Interviewer: The target is the DUF4367 domain-containing protein from Sutcliffiella horikoshii.

Target sequence: MKKIRIYMLCIVFTFSFSFVVKANYTSEEFQESLFEIGYKSIYEAINEGNEHFNQEIALPVQLPPVAFTHSFGRFDNLDGDVNDKYDIEYVNKDTPQNHYKISIQPVKYGMDFRDNHIDQKIKLDDGNEAIYSTKAVNGFNLLVFERDKFQYILSVDKRISDIATSDILVEIANSIK

Starting minibinder sequence: DVLETASEVLWWIAQFIIASYEEKPDKLSGKRVTKEQAKELAKAAEALEKDPESEENYEKLKRLLKEILRN

The predicted pose of the binder on its target:
Amino acid sequence: MKKIRIYMLCIVFTFSFSFVVKANYTSEEFQESLFEIGYKSIYEAINEGNEHFNQEIALPVQLPPVAFTHSFGRFDNLDGDVNDKYDIEYVNKDTPQNHYKISIQPVKYGMDFRDNHIDQKIKLDDGNEAIYSTKAVNGFNLLVFERDKFQYILSVDKRISDIATSDILVEIANSIK
Amino acid sequence: DVLETASEVLWWIAQFIIASYEEKPDKLSGKRVTKEQAKELAKAAEALEKDPESEENYEKLKRLLKEILRN
């Protein structure tokens, strides 16, 4: 049996976490917890990144077909040119498995995916090849593709992968204009 | 409990950061996320996973994420 990251245990942990007595947590308090760690509105994050790269980043216009209560963005701008990226999160305060993430970064600084992490290669409408992975990030399934020298990573929580399937992620990728 | 939901979201953000470091540990990730930060993040995430009611573990994870995600 291969060494397994704690991803599967983390899924079980999430269920166990749900069994604890729940308290009221306002939408405002939840939102503030994400702002406190450096997230902001998607609009603000996109504007920061577009100014940094001196171009307008293209975004998908579709979402996975599950409910979200909050969305957040940030633009990472580290010292030097490394790890500059857009980071967009869609979450549900009341349904934690409803988690969708868009990461966009220059291909030259993008994530490399080992062959044994690639479950499927899928051709997009623009002719570019996407890879689908269930193994690269603990707790997430990913669709990874390039557009205009940017690497896009669409990520969904594994627990909703029966709804947010690879076909759904491909449809979202193809919605980028 | 409010901590449970927020903790789960923070834990997911942490997993993505850890995976990014594991894919690029000595190139680009080192300037944003050091080896020591990645280790602390993984340890904090594991601690919260094992004791999800711990406010101390939640606050530690949140503090680490705040430091890493600071612009």

Designer: All the structures and outcomes here come from computation rather than measurement.

Interviewer: True or false: with I13D/R70W, the binder is predicted to bind less well than the starting design.

Designer: False; it is predicted to bind about as well. In the binder's first helix, I13 rests against target Y39. D13 hydrogen-bonds to that tyrosine and forms salt bridges with target R74 and K101, but sits near the target's negative E89. In the tail, W70 lies against target G38, where R70 only grazed target R74. The pose shifts, and binder L65 and L69 each give up an interaction, so gains and losses may cancel. The starting design remains the current lead.

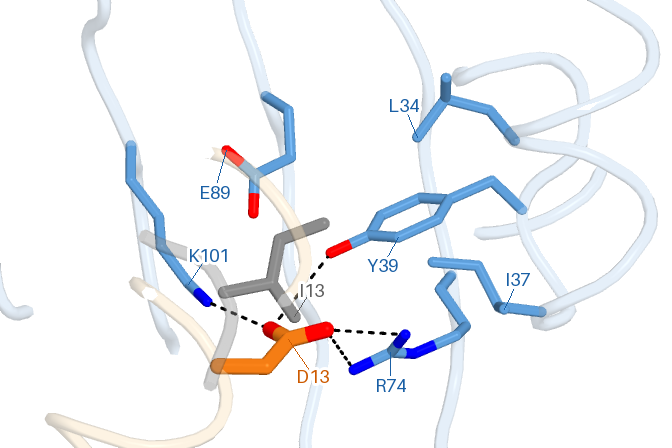
I13D beside target Y39, R74, E89 and K101, with the old side chain gray, the new one orange and target residues blue. Here and below, any dashes link polar atoms that lie close in one sampled model; some don't hold up in repeat predictions, and the text doesn't count them.

Interviewer: Would you expect V9E/L69F to loosen the binder's hold?

Designer: No, the modelled hold is about the same, so neither swap stays. Binder V9 nestles among target F30, L34 and V91, whereas E9 keeps only L34 and brings its charge near target E89. In the third helix, F69 retains leucine's contacts with target I37 and R74 and adds Y39, which may compensate.

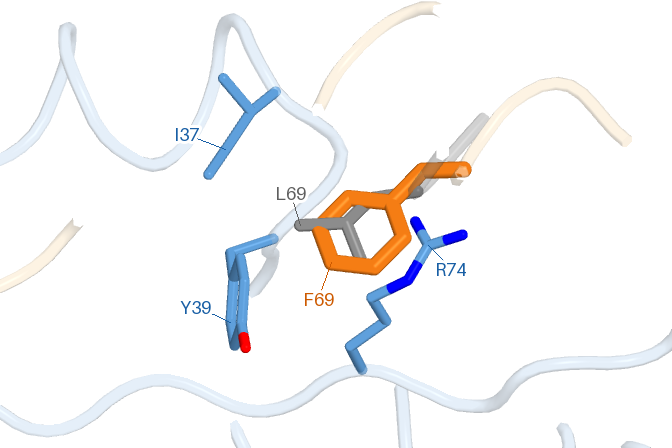
L69F with target I37, Y39 and R74.

Interviewer: Tell me what T5S/L28R does to affinity.

Designer: It leaves predicted affinity essentially unchanged, and the lead stands. Serine keeps binder T5's hydrogen bond to the backbone of target K93 but, lacking the methyl group, loses target F30. In the binder's loop, L28 only brushes target N83, while R28 reaches target V82 and Y109.

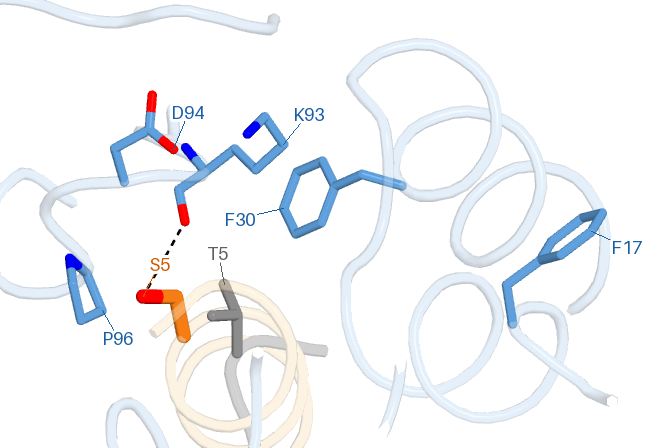
T5S with target F30, K93 and P96.

Interviewer: Characterise the effect of A19T/S29N on binding.

Designer: Neutral: predicted binding hardly moves, so the lead stays. Binder T19 sits against target V137 just as alanine does, and N29, like serine, only skims the target around N83. A hydrogen bond appears between binder Y58 and target S33, without evident benefit.

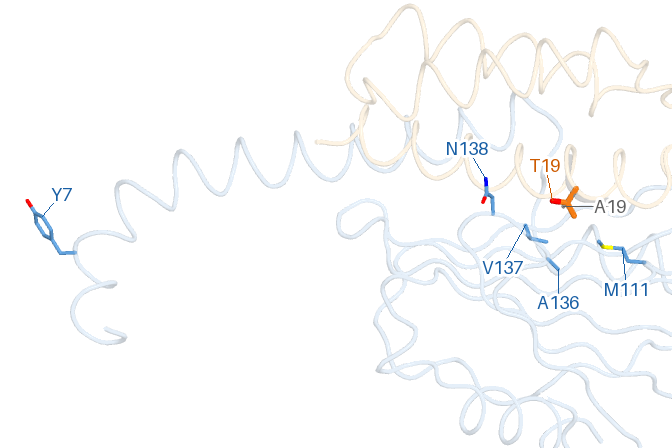
A19T with target M111, A136, V137 and N138.

Interviewer: True or false: with K24L/L69V, predicted binding falls below the current lead's.

Designer: True, it is predicted to bind less well, and the mutant is dropped. In the lead, binder K24 lies against target G110 and M111, and binder L69 against target I37 and R74. The mutant cannot be placed reliably on the target, so there are no new contacts to explain the decline.

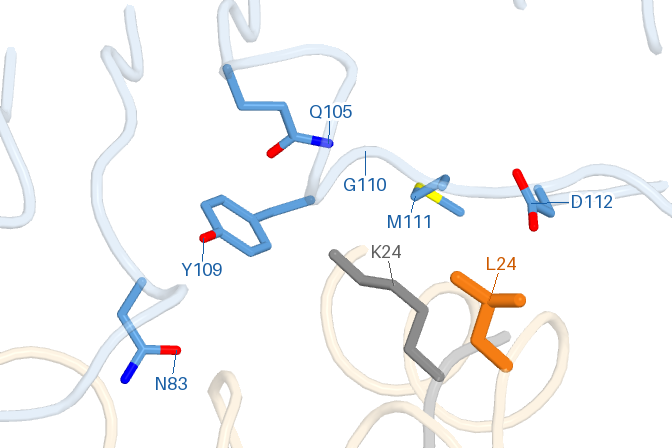
K24L with target G110, M111 and D112.

Interviewer: Would you expect W12K/S29M to loosen the hold?

Designer: No, it tightens the predicted hold greatly, and this mutant becomes the current lead. Binder W12 leans on target H99 and F140. K12 preserves that packing, hydrogen-bonds to target H99 and the P96 backbone, and forms a salt bridge with target D157, although the positive R159 is close. Lysine's hydrocarbon stem and charged tip seem well matched to this partly aromatic, partly polar site. Binder M29 still only grazes target N83, which binder L28 now settles against. The contacts point toward K12, but the paired swaps prevent assigning credit.

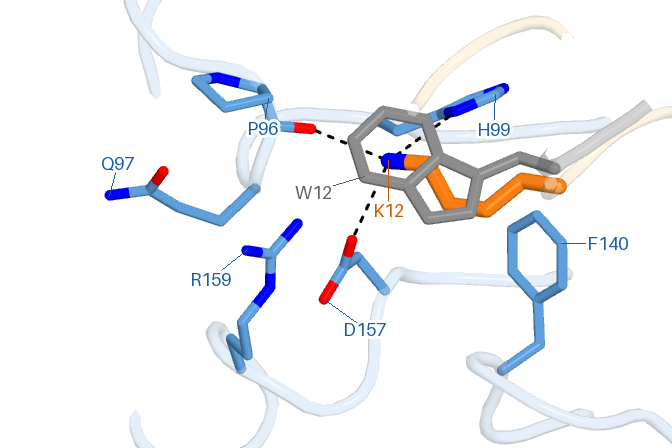
W12K with target P96, H99, F140, D157 and R159.

Interviewer: What does F16M/M29Y do to affinity?

Designer: Computed affinity stays about level, and neither swap is kept. Binder F16 touches target K101, V137, L142 and I153; methionine keeps K101 and V137 and exchanges the others for F140. Binder Y29 gains contact with target K85. An aromatic ring at position 16 appears dispensable.

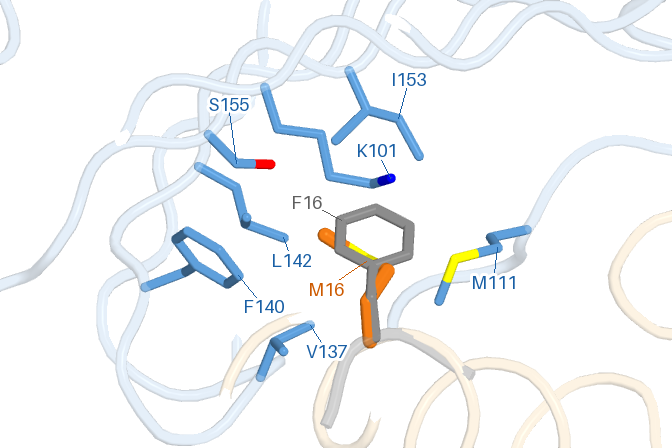
F16M with target K101, V137, F140, L142 and I153.

Interviewer: Characterise the effect of V9S/W11Y.

Designer: Strongly unfavourable: predicted binding suffers badly, so the lead is retained. Binder V9 fits the hydrophobic patch of target F30, L34 and V91, which the small, polar serine scarcely reaches. Binder W11 rests on target N138, while Y11 finds no lasting partner. Either loss could matter. The earlier mutant with V9E was tolerated, so polarity at position 9 is unlikely to be the whole explanation.

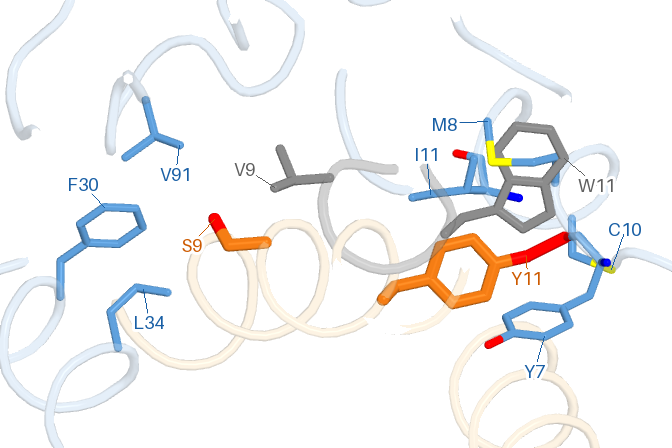
V9S/W11Y with target F30, L34 and V91.

Interviewer: True or false: with F16V/E23D, the binder is expected to bind less well than the current lead.

Designer: False; it is predicted to bind better, and both swaps go forward. The smaller V16 keeps target K101 and meets F140, giving up V137, L142 and I153. Binder E23 has a salt bridge with target R114; the shorter D23 instead lies against target M111 and hydrogen-bonds to the backbone of D112, despite their like charges. Binder V2 also gains target F30. Shorter side chains may let the helix seat better, though neither swap is isolated.

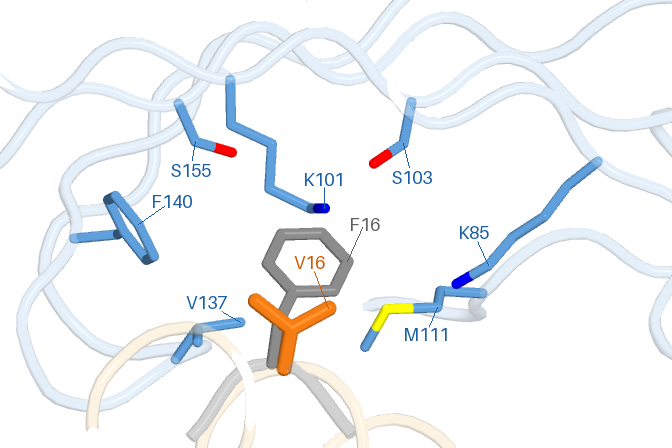
F16V with target K101, V137 and F140.

Interviewer: Would you expect L10Q/A19V to loosen the hold?

Designer: Yes, the modelled hold loosens sharply, and the lead stays. Binder L10 lightly touches target L34 and I37, whereas Q10 presses on I37 and hydrogen-bonds to the target's S33 backbone. Binder V19 keeps alanine's contact with target V137 and adds M111. These added contacts don't explain so large a decline.

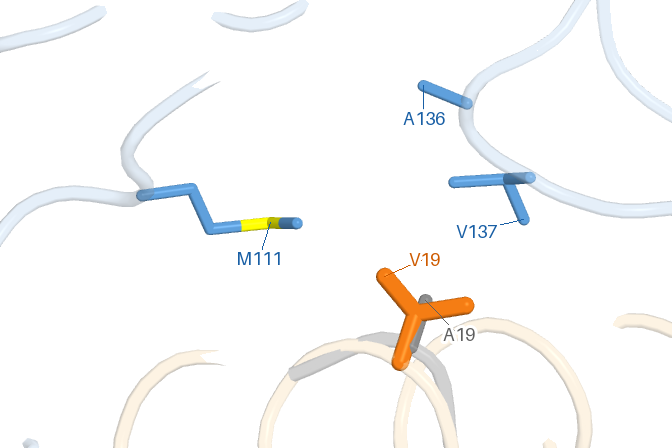
A19V with target M111, A136 and V137.

Interviewer: Tell me what E8D/K66M does to affinity.

Designer: It raises predicted affinity, making this the current lead. Binder D8 retains glutamate's contact with target P96 and salt bridge with R159, though it is near the target's negative D157. Binder K66 lies along target E36 and I37; methionine keeps only I37, a suitable hydrophobic partner. Elsewhere, binder N71 loses its hydrogen bond to target R74, while binder L28 gains a backbone-to-backbone hydrogen bond with target V82 and packing against K85 and Q105. The benefit may partly come from that better-seated loop.

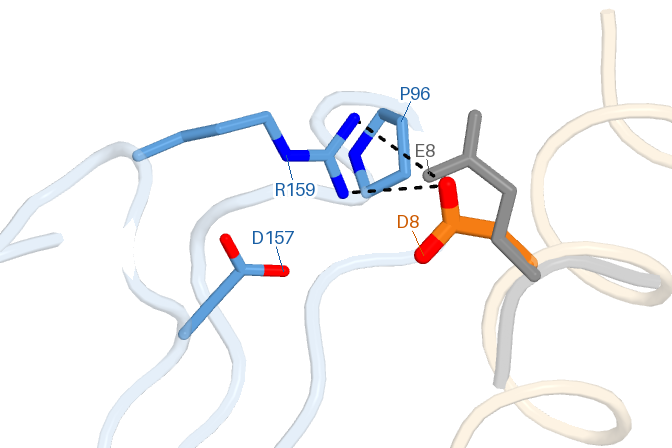
E8D with target P96, D157 and R159.

Interviewer: How would you characterise R70M/N71Q?

Designer: Neutral: computed binding is much the same, so the lead is unchanged. Binder R70 touches target I37 and hydrogen-bonds to the backbone of E36. Methionine keeps I37 and trades the bond for contact with target G38. Either residue at binder position 71 merely skims target L78, suggesting a tolerant tail.

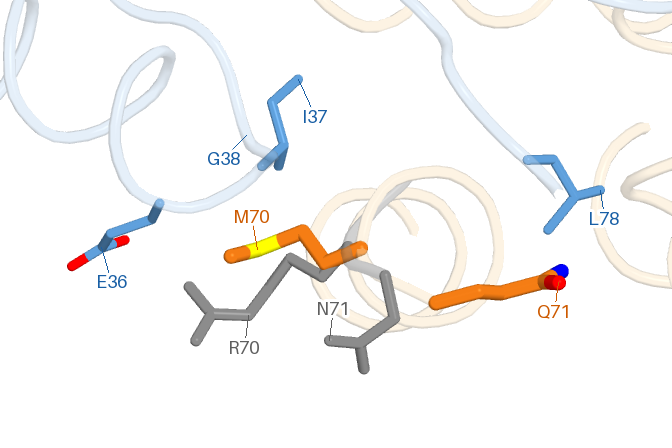
R70M/N71Q with target E36, I37, G38 and L78.

Interviewer: True or false: with A6R/K31L, predicted binding no longer matches the current lead's.

Designer: True, it is predicted to bind less well and is set aside. Binder R6 keeps alanine's contact with target F30 and adds Y25. Binder K31 lies across target L78, V82 and N83 and hydrogen-bonds to the D79 backbone, whereas leucine has no polar tip and hardly reaches the target. Binder K27 and L28 also lose interactions with target V82. A loosened loop is a plausible cause, although R6 may contribute.

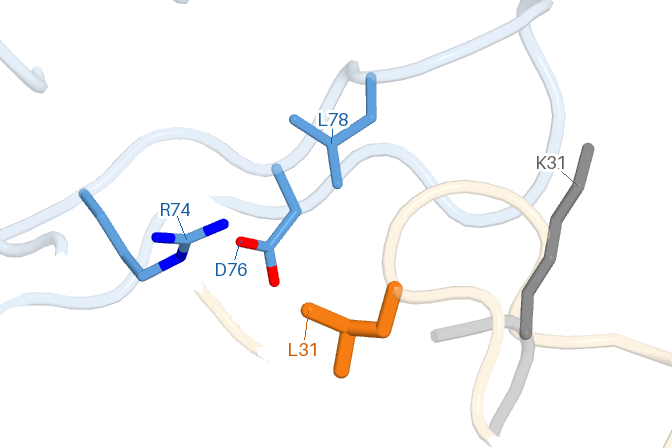
K31L with target R74, D76 and L78, the old binder laid onto the new pose.

Interviewer: Would you expect T5V/K24Y to loosen the hold?

Designer: Yes, the predicted hold weakens, and neither swap stays. Valine preserves binder T5's packing but lacks the hydroxyl that bonds to the target's K93 backbone. Binder K24 has a hydrogen bond to the target's G110 backbone and a salt bridge with D112. Y24 loses both and takes over the contacts with target M111 and the D112 backbone from binder D23, which turns to target R114. Lost polar interactions at either site could account for the decline.

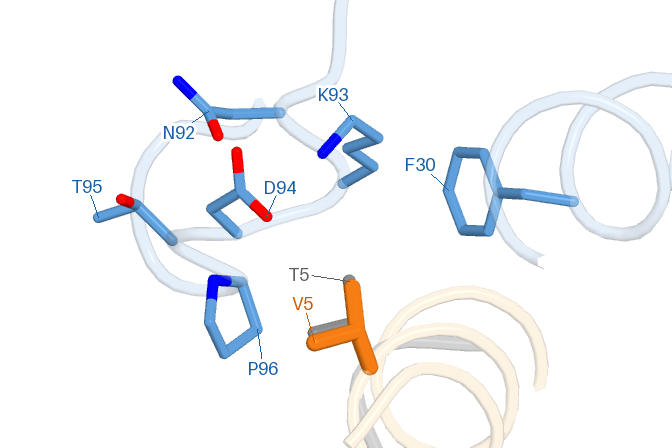
T5V with target F30, K93 and P96.

Interviewer: What does A6I/V16Q do to affinity?

Designer: It lowers predicted affinity, so the lead holds. Binder I6 keeps target F30 and adds S33. Binder Q16 keeps target K101 but loses valine's contact with F140. A polar amide may suit that aromatic neighbour poorly, or the extra bulk at position 6 may be unwelcome.

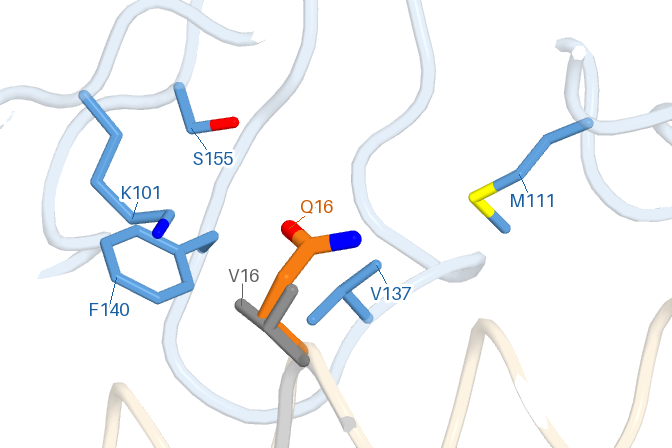
V16Q with target K101, V137 and F140.

Interviewer: Which design comes out best overall?

Designer: The one carrying W12K/S29M, F16V/E23D and E8D/K66M. It is predicted to bind far better than the starting design, with a confidently modelled interface.

Final sequence: DVLETASDVLWKIAQVIIASYEDKPDKLMGKRVTKEQAKELAKAAEALEKDPESEENYEKLKRLLMEILRN

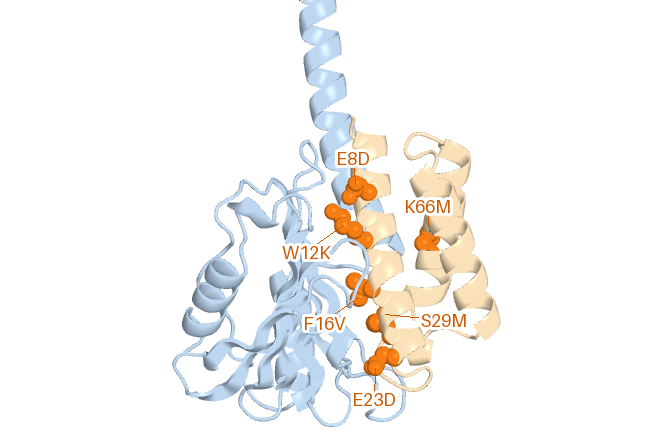
The whole final complex, with the target pale blue, the binder pale orange and side chains that differ from the start as orange spheres.

Interviewer: What does this target want from a binder?

Designer: The predictions favour a first helix that combines compact packing with well-placed polar groups, though the paired swaps make each preference an inference. Lysine suits binder position 12, reaching target P96, H99, F140 and D157. Position 5 appears to want a hydroxyl for the target's K93 backbone, and 16 a nonpolar side chain such as valine beside target K101 and F140. Short acidic side chains fit at 8, facing target R159, and at 23, beside target M111.

In the binder's loop, they favour K24 for target G110 and D112, with L28 and K31 against the target loop around V82. In the third helix, hydrophobic side chains at 65, 66 and 69 cover target I37, while binder positions 29, 70 and 71 look tolerant.

They argue against replacing binder K24 or K31, enlarging A6, or giving up the V9 and W11 packing together. Extra contacts alone are no guide: L10Q/A19V adds some, yet is predicted to bind far worse.